Engineer: The target is small ubiquitin-related modifier.

Target sequence: MADQSQASCKTTGNNNTATGPAPASSSEYIKLRVVGQDSNEVHFRVKFGTSMGKLKKSYADRMGVDVGSLRFLFDGRRINDEDTPKTLEIEEDDIIEVYQEQVGGHFVQ

Starting binder: PSMEEMIAYHKRMADEYGAIFDVTYDPRENEMLIAFASRNGALSRREKSRLLDYILGRLIRFARANQ

The two are predicted to dock like this:
Amino acid sequence: MADQSQASCKTTGNNNTATGPAPASSSEYIKLRVVGQDSNEVHFRVKFGTSMGKLKKSYADRMGVDVGSLRFLFDGRRINDEDTPKTLEIEEDDIIEVYQEQVGGHFVQ
Amino acid sequence: PSMEEMIAYHKRMADEYGAIFDVTYDPRENEMLIAFASRNGALSRREKSRLLDYILGRLIRFARANQ
Repeated sequence: MADQSQASCKTTGNNNTATGPAPASSSEYIKLRVVGQDSNEVHFRVKFGTSMGKLKKSYADRMGVDVGSLRFLFDGRRINDEDTPKTLEIEEDDIIEVYQEQVGGHFVQ
Repeated sequence: PSMEEMIAYHKRMADEYGAIFDVTYDPRENEMLIAFASRNGALSRREKSRLLDYILGRLIRFARANQ
């Protein structure tokens, strides 16, 4: 057993990449498009397990507003801080829409 | 070079293309959150995607090499 195989972590899919799988120094990250009311798009790269609260905070900080003043929607569904791209089933290039949180006096107990 | 130097370099590079690039790096989770936008639409969607992929790939490779 000549142990030349220590140089070959050859499994299908990443040996010289002959099959053309997704290239992938960034394969555990996905890209999201966060679109605000001013038509500005901010592109995010995050892991599937990244807390969406981190994304919301980062966006709000970039816009210079309080994160609580914004509502983030995916597929019409409000995104909570504990959500992740994995739990929301977000895919590459999906769109998150951002709206101003409306002052409606609405409060649910 | 340190992770901070790598981030700063790539922020300057992106800025030269009219792009604003921010990274939050959490070493405990080995997790990056990268936000990327162009000033006044200076970059097309395709150009933003290419630059973002390039930068992310560089930073991920650097982080893995230094673990």

Analyst: All structures and binding outcomes here are computed predictions, not measurements.

Engineer: Binder Asp26, on the first strand, forms a salt bridge with target Lys54. After Asp26→Tyr, is binding more or less avid?

Analyst: Apparently neither; predicted binding looks about the same. Tyrosine rests against Lys54, and binder Leu33 picks up target Ser58, so packing may offset the lost charge pair. The starting design remains the template, our best so far.

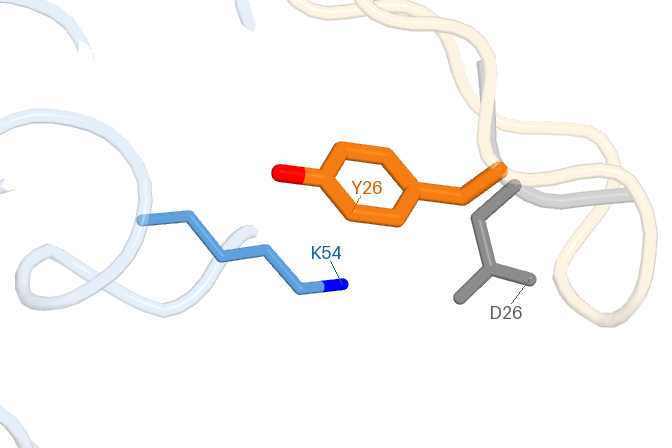
Asp26→Tyr beside target Lys54, with the old side chain gray, the new one orange and target residues blue. Throughout, dashed lines are the polar contacts of just the one model drawn; only those that persist from model to model count as bonds in the text.

Engineer: Binder Lys48, on the second helix, lies against target His43. Does Lys48→Val give the target a stronger partner than the template?

Analyst: Yes, a stronger one in the prediction, and it becomes the template. Valine keeps the His43 contact, though binder Leu52 loses its own. A compact nonpolar group may suit that ring better than a flexible, charged one.

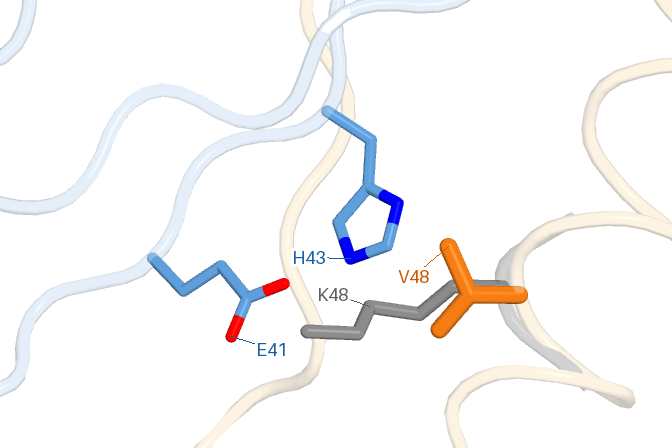
Lys48→Val with target Glu41 and His43.

Engineer: Binder Phe21, on the first strand, only grazes target Arg62. Is the effect of Phe21→Leu on affinity positive, negative or null?

Analyst: Positive, as modelled, so the change is kept. Leucine has no lasting target contact, but binder Ser49 gains a hydrogen bond to target Arg45, and binder Leu52 regains target His43. The benefit may come indirectly, through the binder's own packing.

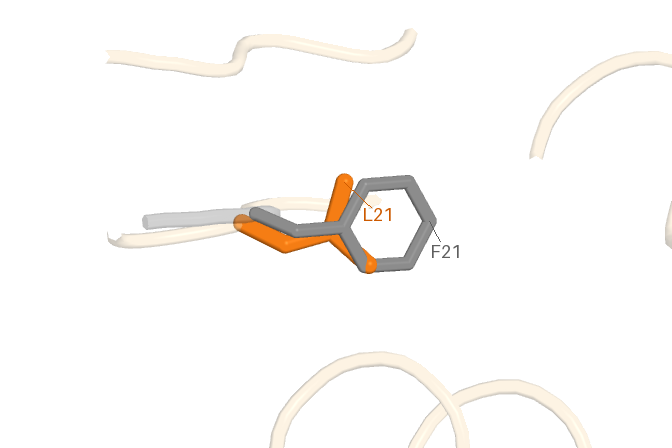
Phe21→Leu, with no target residue near enough to draw.

Engineer: Binder Phe36, on the second strand, hydrogen-bonds backbone to backbone with target His43. After Phe36→Leu, does it bind more or less avidly?

Analyst: Far less avidly, the prediction suggests. No reliable bound arrangement emerges. Although the bond uses the backbone, the ring may help hold this strand in position.

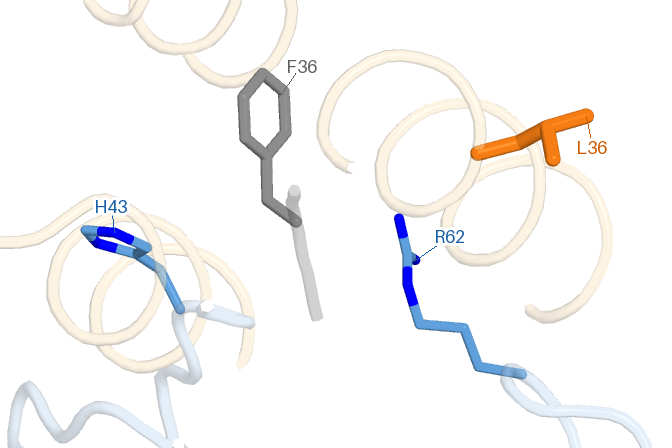
Phe36→Leu overlaid on the template's pose, with target His43 and Arg62.

Engineer: At that same strand-pairing position, does Phe36→Arg make a stronger partner?

Analyst: No, a far weaker one is predicted, again without a trustworthy placement. Neither a smaller hydrophobe nor a long cation replaces phenylalanine, which suggests its shape matters.

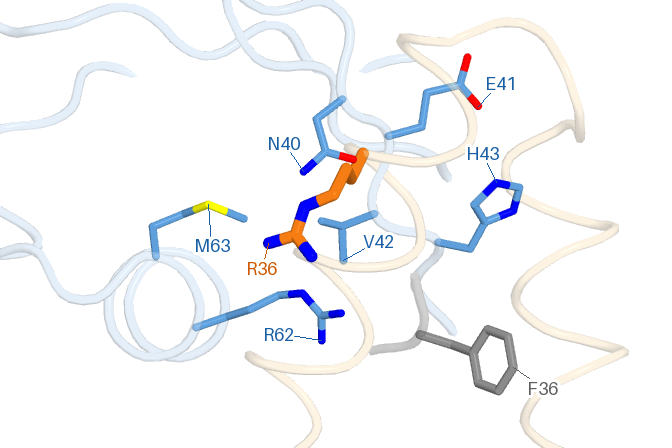
Phe36→Arg overlaid on the template's pose, near target Glu41, Val42, His43 and Arg62.

Engineer: Binder Glu31, on the second strand, touches and hydrogen-bonds to target Thr50 and pairs with target Lys54. What is the effect of Glu31→Phe on affinity?

Analyst: Strongly negative, as computed. The ring touches both residues, but the hydrogen bond and salt bridge vanish, as does binder Met32's backbone bond to target Tyr29. Packing seems a poor substitute for these polar links.

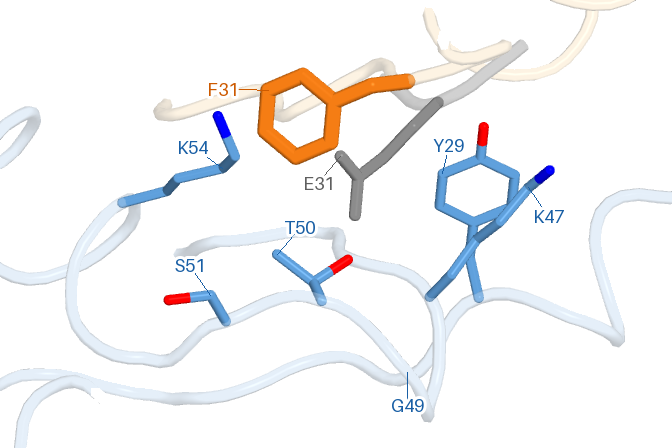
Glu31→Phe with target Tyr29, Lys47, Thr50 and Lys54.

Engineer: Binder Asp53, on the second helix, forms a salt bridge with target Arg45. Is binding more or less avid after Asp53→Tyr?

Analyst: Less avid, by prediction. Tyrosine only brushes that arginine, and binder Ser49 loses its bond to it. This basic patch probably prefers a negative charge.

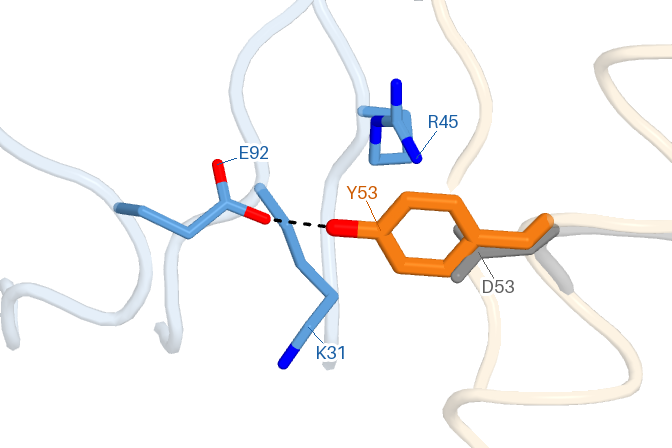
Asp53→Tyr, the old binder overlaid on the new pose, with target Lys31, Arg45 and Glu92.

Engineer: Binder Arg61, further along that helix, has no persistent target contact. Does Arg61→Ile make a stronger partner?

Analyst: No, a roughly equivalent one is expected, so the template stands. Isoleucine does not engage the target either. The bond from binder Ser49 to target Arg45 disappears here too, suggesting it contributes little.

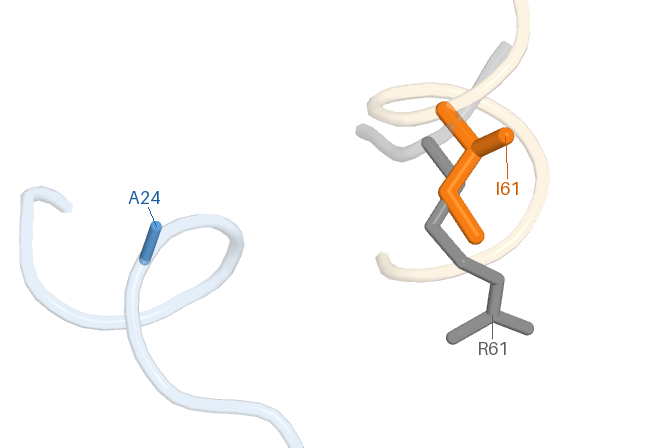
Arg61→Ile with target Ala24.

Engineer: Back at binder Glu31, the partner of target Thr50 and Lys54, is Glu31→Ile positive, negative or null?

Analyst: Negative for predicted affinity. Isoleucine contacts target Tyr29 instead, and nearby backbone bonds rearrange around target Lys47 and Thr50. Both hydrophobic replacements give up glutamate's polar contacts, a likely shared cost.

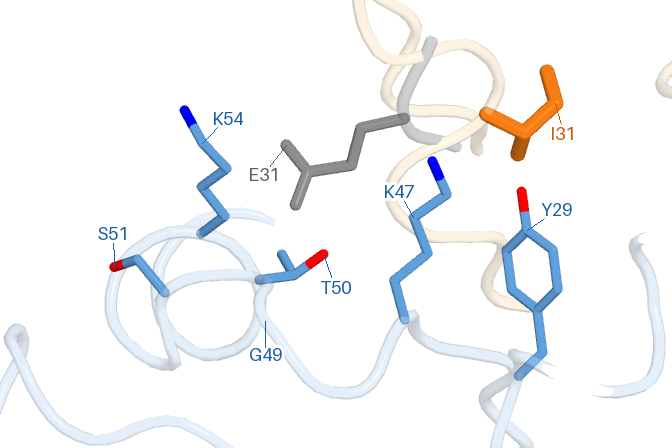
Glu31→Ile with target Tyr29, Lys47, Thr50 and Lys54.

Engineer: Binder Asp22, on the first strand, pairs its charge with target Arg62. After Asp22→Asn, is binding more or less avid?

Analyst: Apparently neither; modelled binding hardly moves, and aspartate stays. Asparagine hydrogen-bonds to Arg62, so a neutral polar partner seems sufficient.

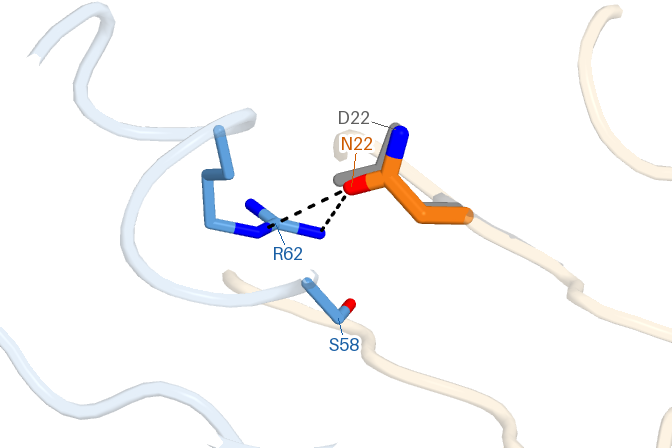
Asp22→Asn with target Ser58 and Arg62.

Engineer: Binder Met32, on the second strand, meets target Tyr29 through packing and a backbone hydrogen bond. Does Met32→Leu give the target a stronger partner?

Analyst: Yes, a stronger one is predicted, and this step updates the template. Both contacts persist, and binder Glu29 gains a backbone hydrogen bond to target Lys47. The less flexible leucine may steady the strand and adjoining loop.

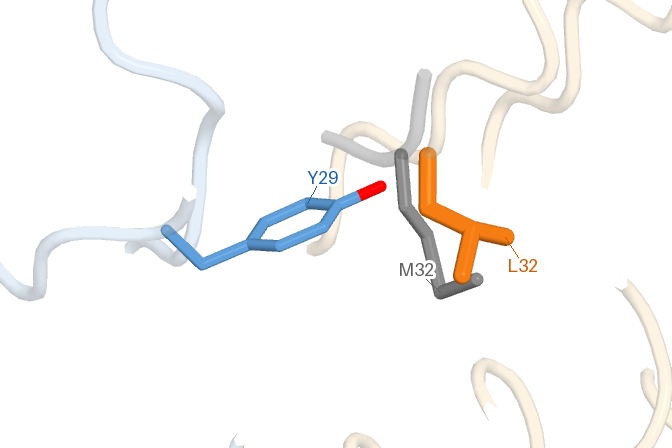
Met32→Leu with target Tyr29.

Engineer: Binder Ile60, on the second helix, also leans on target Tyr29. How does Ile60→Glu affect affinity?

Analyst: The computed effect is about null, so isoleucine stays. Glutamate still lies against Tyr29, perhaps using its methylene groups. Binder Asp26 loses its bridge to target Lys54, and binder Ser49 its bond to target Arg45, without evident cost.

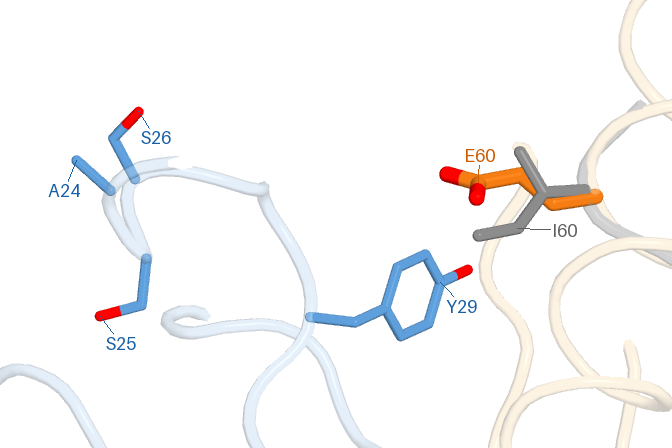
Ile60→Glu with target Ala24, Ser25, Ser26 and Tyr29.

Engineer: Binder Leu33, on the second strand, nestles against target Phe44, Val46 and Lys54. After Leu33→His, does it bind more or less avidly?

Analyst: Far less avidly, as predicted. Histidine keeps those neighbors and even adds target Leu55 and Ser58. Burying a polar ring in this largely hydrophobic groove probably costs more than the extra contact returns.

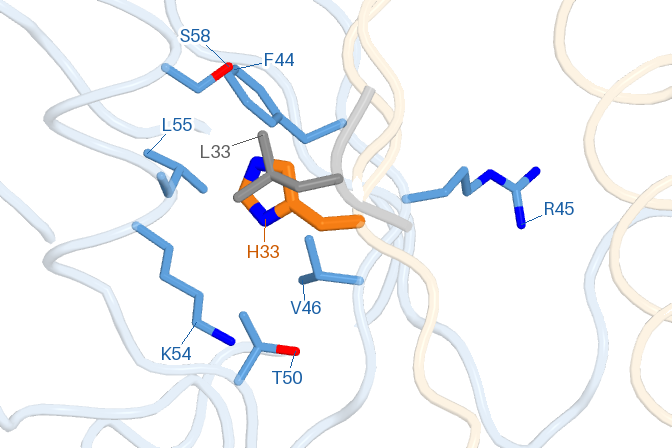
Leu33→His with target Phe44, Val46, Lys54, Leu55 and Ser58.

Engineer: Binder Leu56, on the second helix, sits against target Tyr29 and Arg45. Does Leu56→Ser make a stronger partner?

Analyst: Yes, stronger as modelled, and it joins the template. Serine gives up Tyr29 but both touches and hydrogen-bonds to target Arg45. Binder Ile60 now reaches that arginine, while binder Leu52 trades it for target Lys31. The new bond and the repacking may both help.

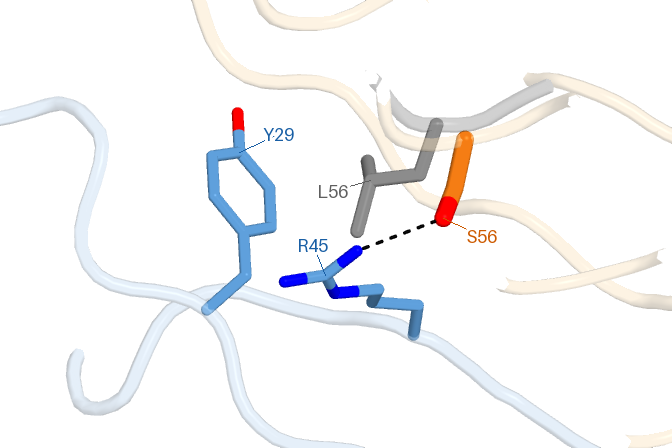
Leu56→Ser with target Tyr29 and Arg45.

Engineer: Binder Glu29, in the loop between the strands, has a backbone hydrogen bond to target Lys47. Is Glu29→Leu positive, negative or null?

Analyst: Strongly negative for predicted affinity, with no dependable complex. The backbone contact alone does not explain this; the loop's shape or its charge near the lysine may matter.

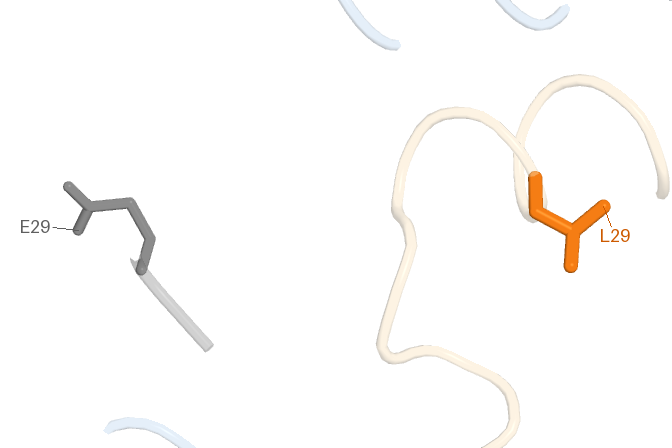
Glu29→Leu overlaid on the template's pose, with no target residue near enough to draw.

Engineer: Binder Leu52, on the second helix, contacts target Lys31 and His43. Is binding more or less avid after Leu52→Lys?

Analyst: Less avid, the prediction suggests. Lysine keeps both contacts and adds a hydrogen bond to His43, but binder Ser49 loses its bond to target Lys31. A positive charge beside that lysine is probably unfavorable.

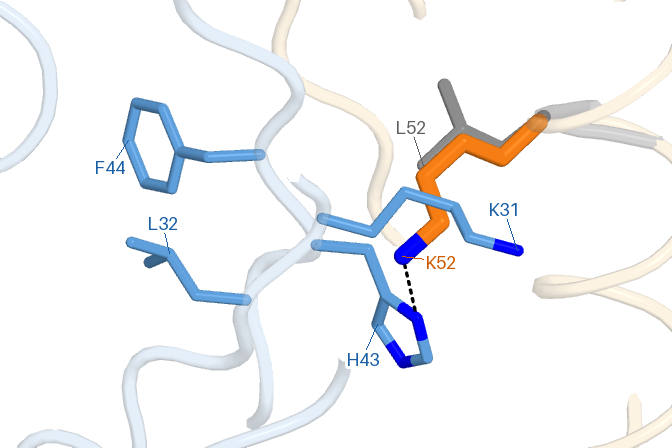
Leu52→Lys with target Lys31, Leu32, His43 and Phe44.

Engineer: Which design ranks best overall?

Analyst: The one carrying Phe21→Leu + Met32→Leu + Lys48→Val + Leu56→Ser, predicted to bind far better than the start.

Final binder: PSMEEMIAYHKRMADEYGAILDVTYDPRENELLIAFASRNGALSRREVSRLLDYISGRLIRFARANQ

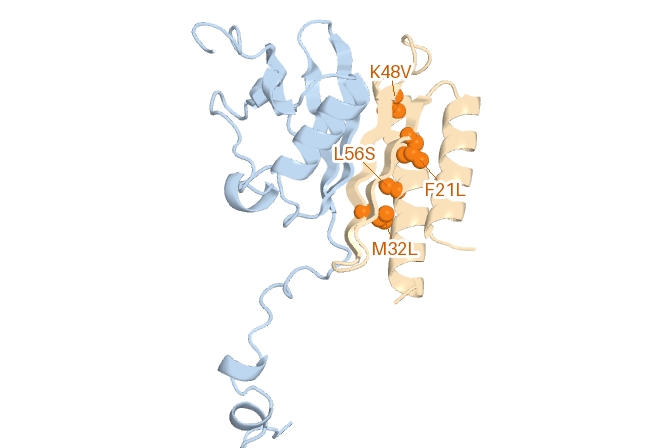
The final complex, with the target pale blue, the binder pale orange and side chains that differ from the start as orange spheres.

Engineer: What does this target want from a binder?

Analyst: The predictions favor a strand that pairs with the target's own, joining the backbones of binder Ile34 and Phe36 to target Arg45 and His43. Along it, they favor the binder's hydrophobic Leu33 against target Phe44 and Val46, Leu32 against target Tyr29, and acidic Glu31 by target Thr50 and Lys54. The binder's aromatic Phe36, loop Glu29 and Leu21 are also preferred, possibly for structural support.

On the binder's second helix, they favor nonpolar Val48 and Leu52 over target His43, small polar Ser56 at target Arg45, and acidic Asp53, which pairs with target Lys31 in the final design. Binder positions 22, 26, 60 and 61 each tolerate the one replacement tried.

They disfavor swapping the binder's acids at 29, 31 and 53 for hydrophobic or aromatic groups, losing the ring at 36, burying a polar group at 33, and adding positive charge at 52.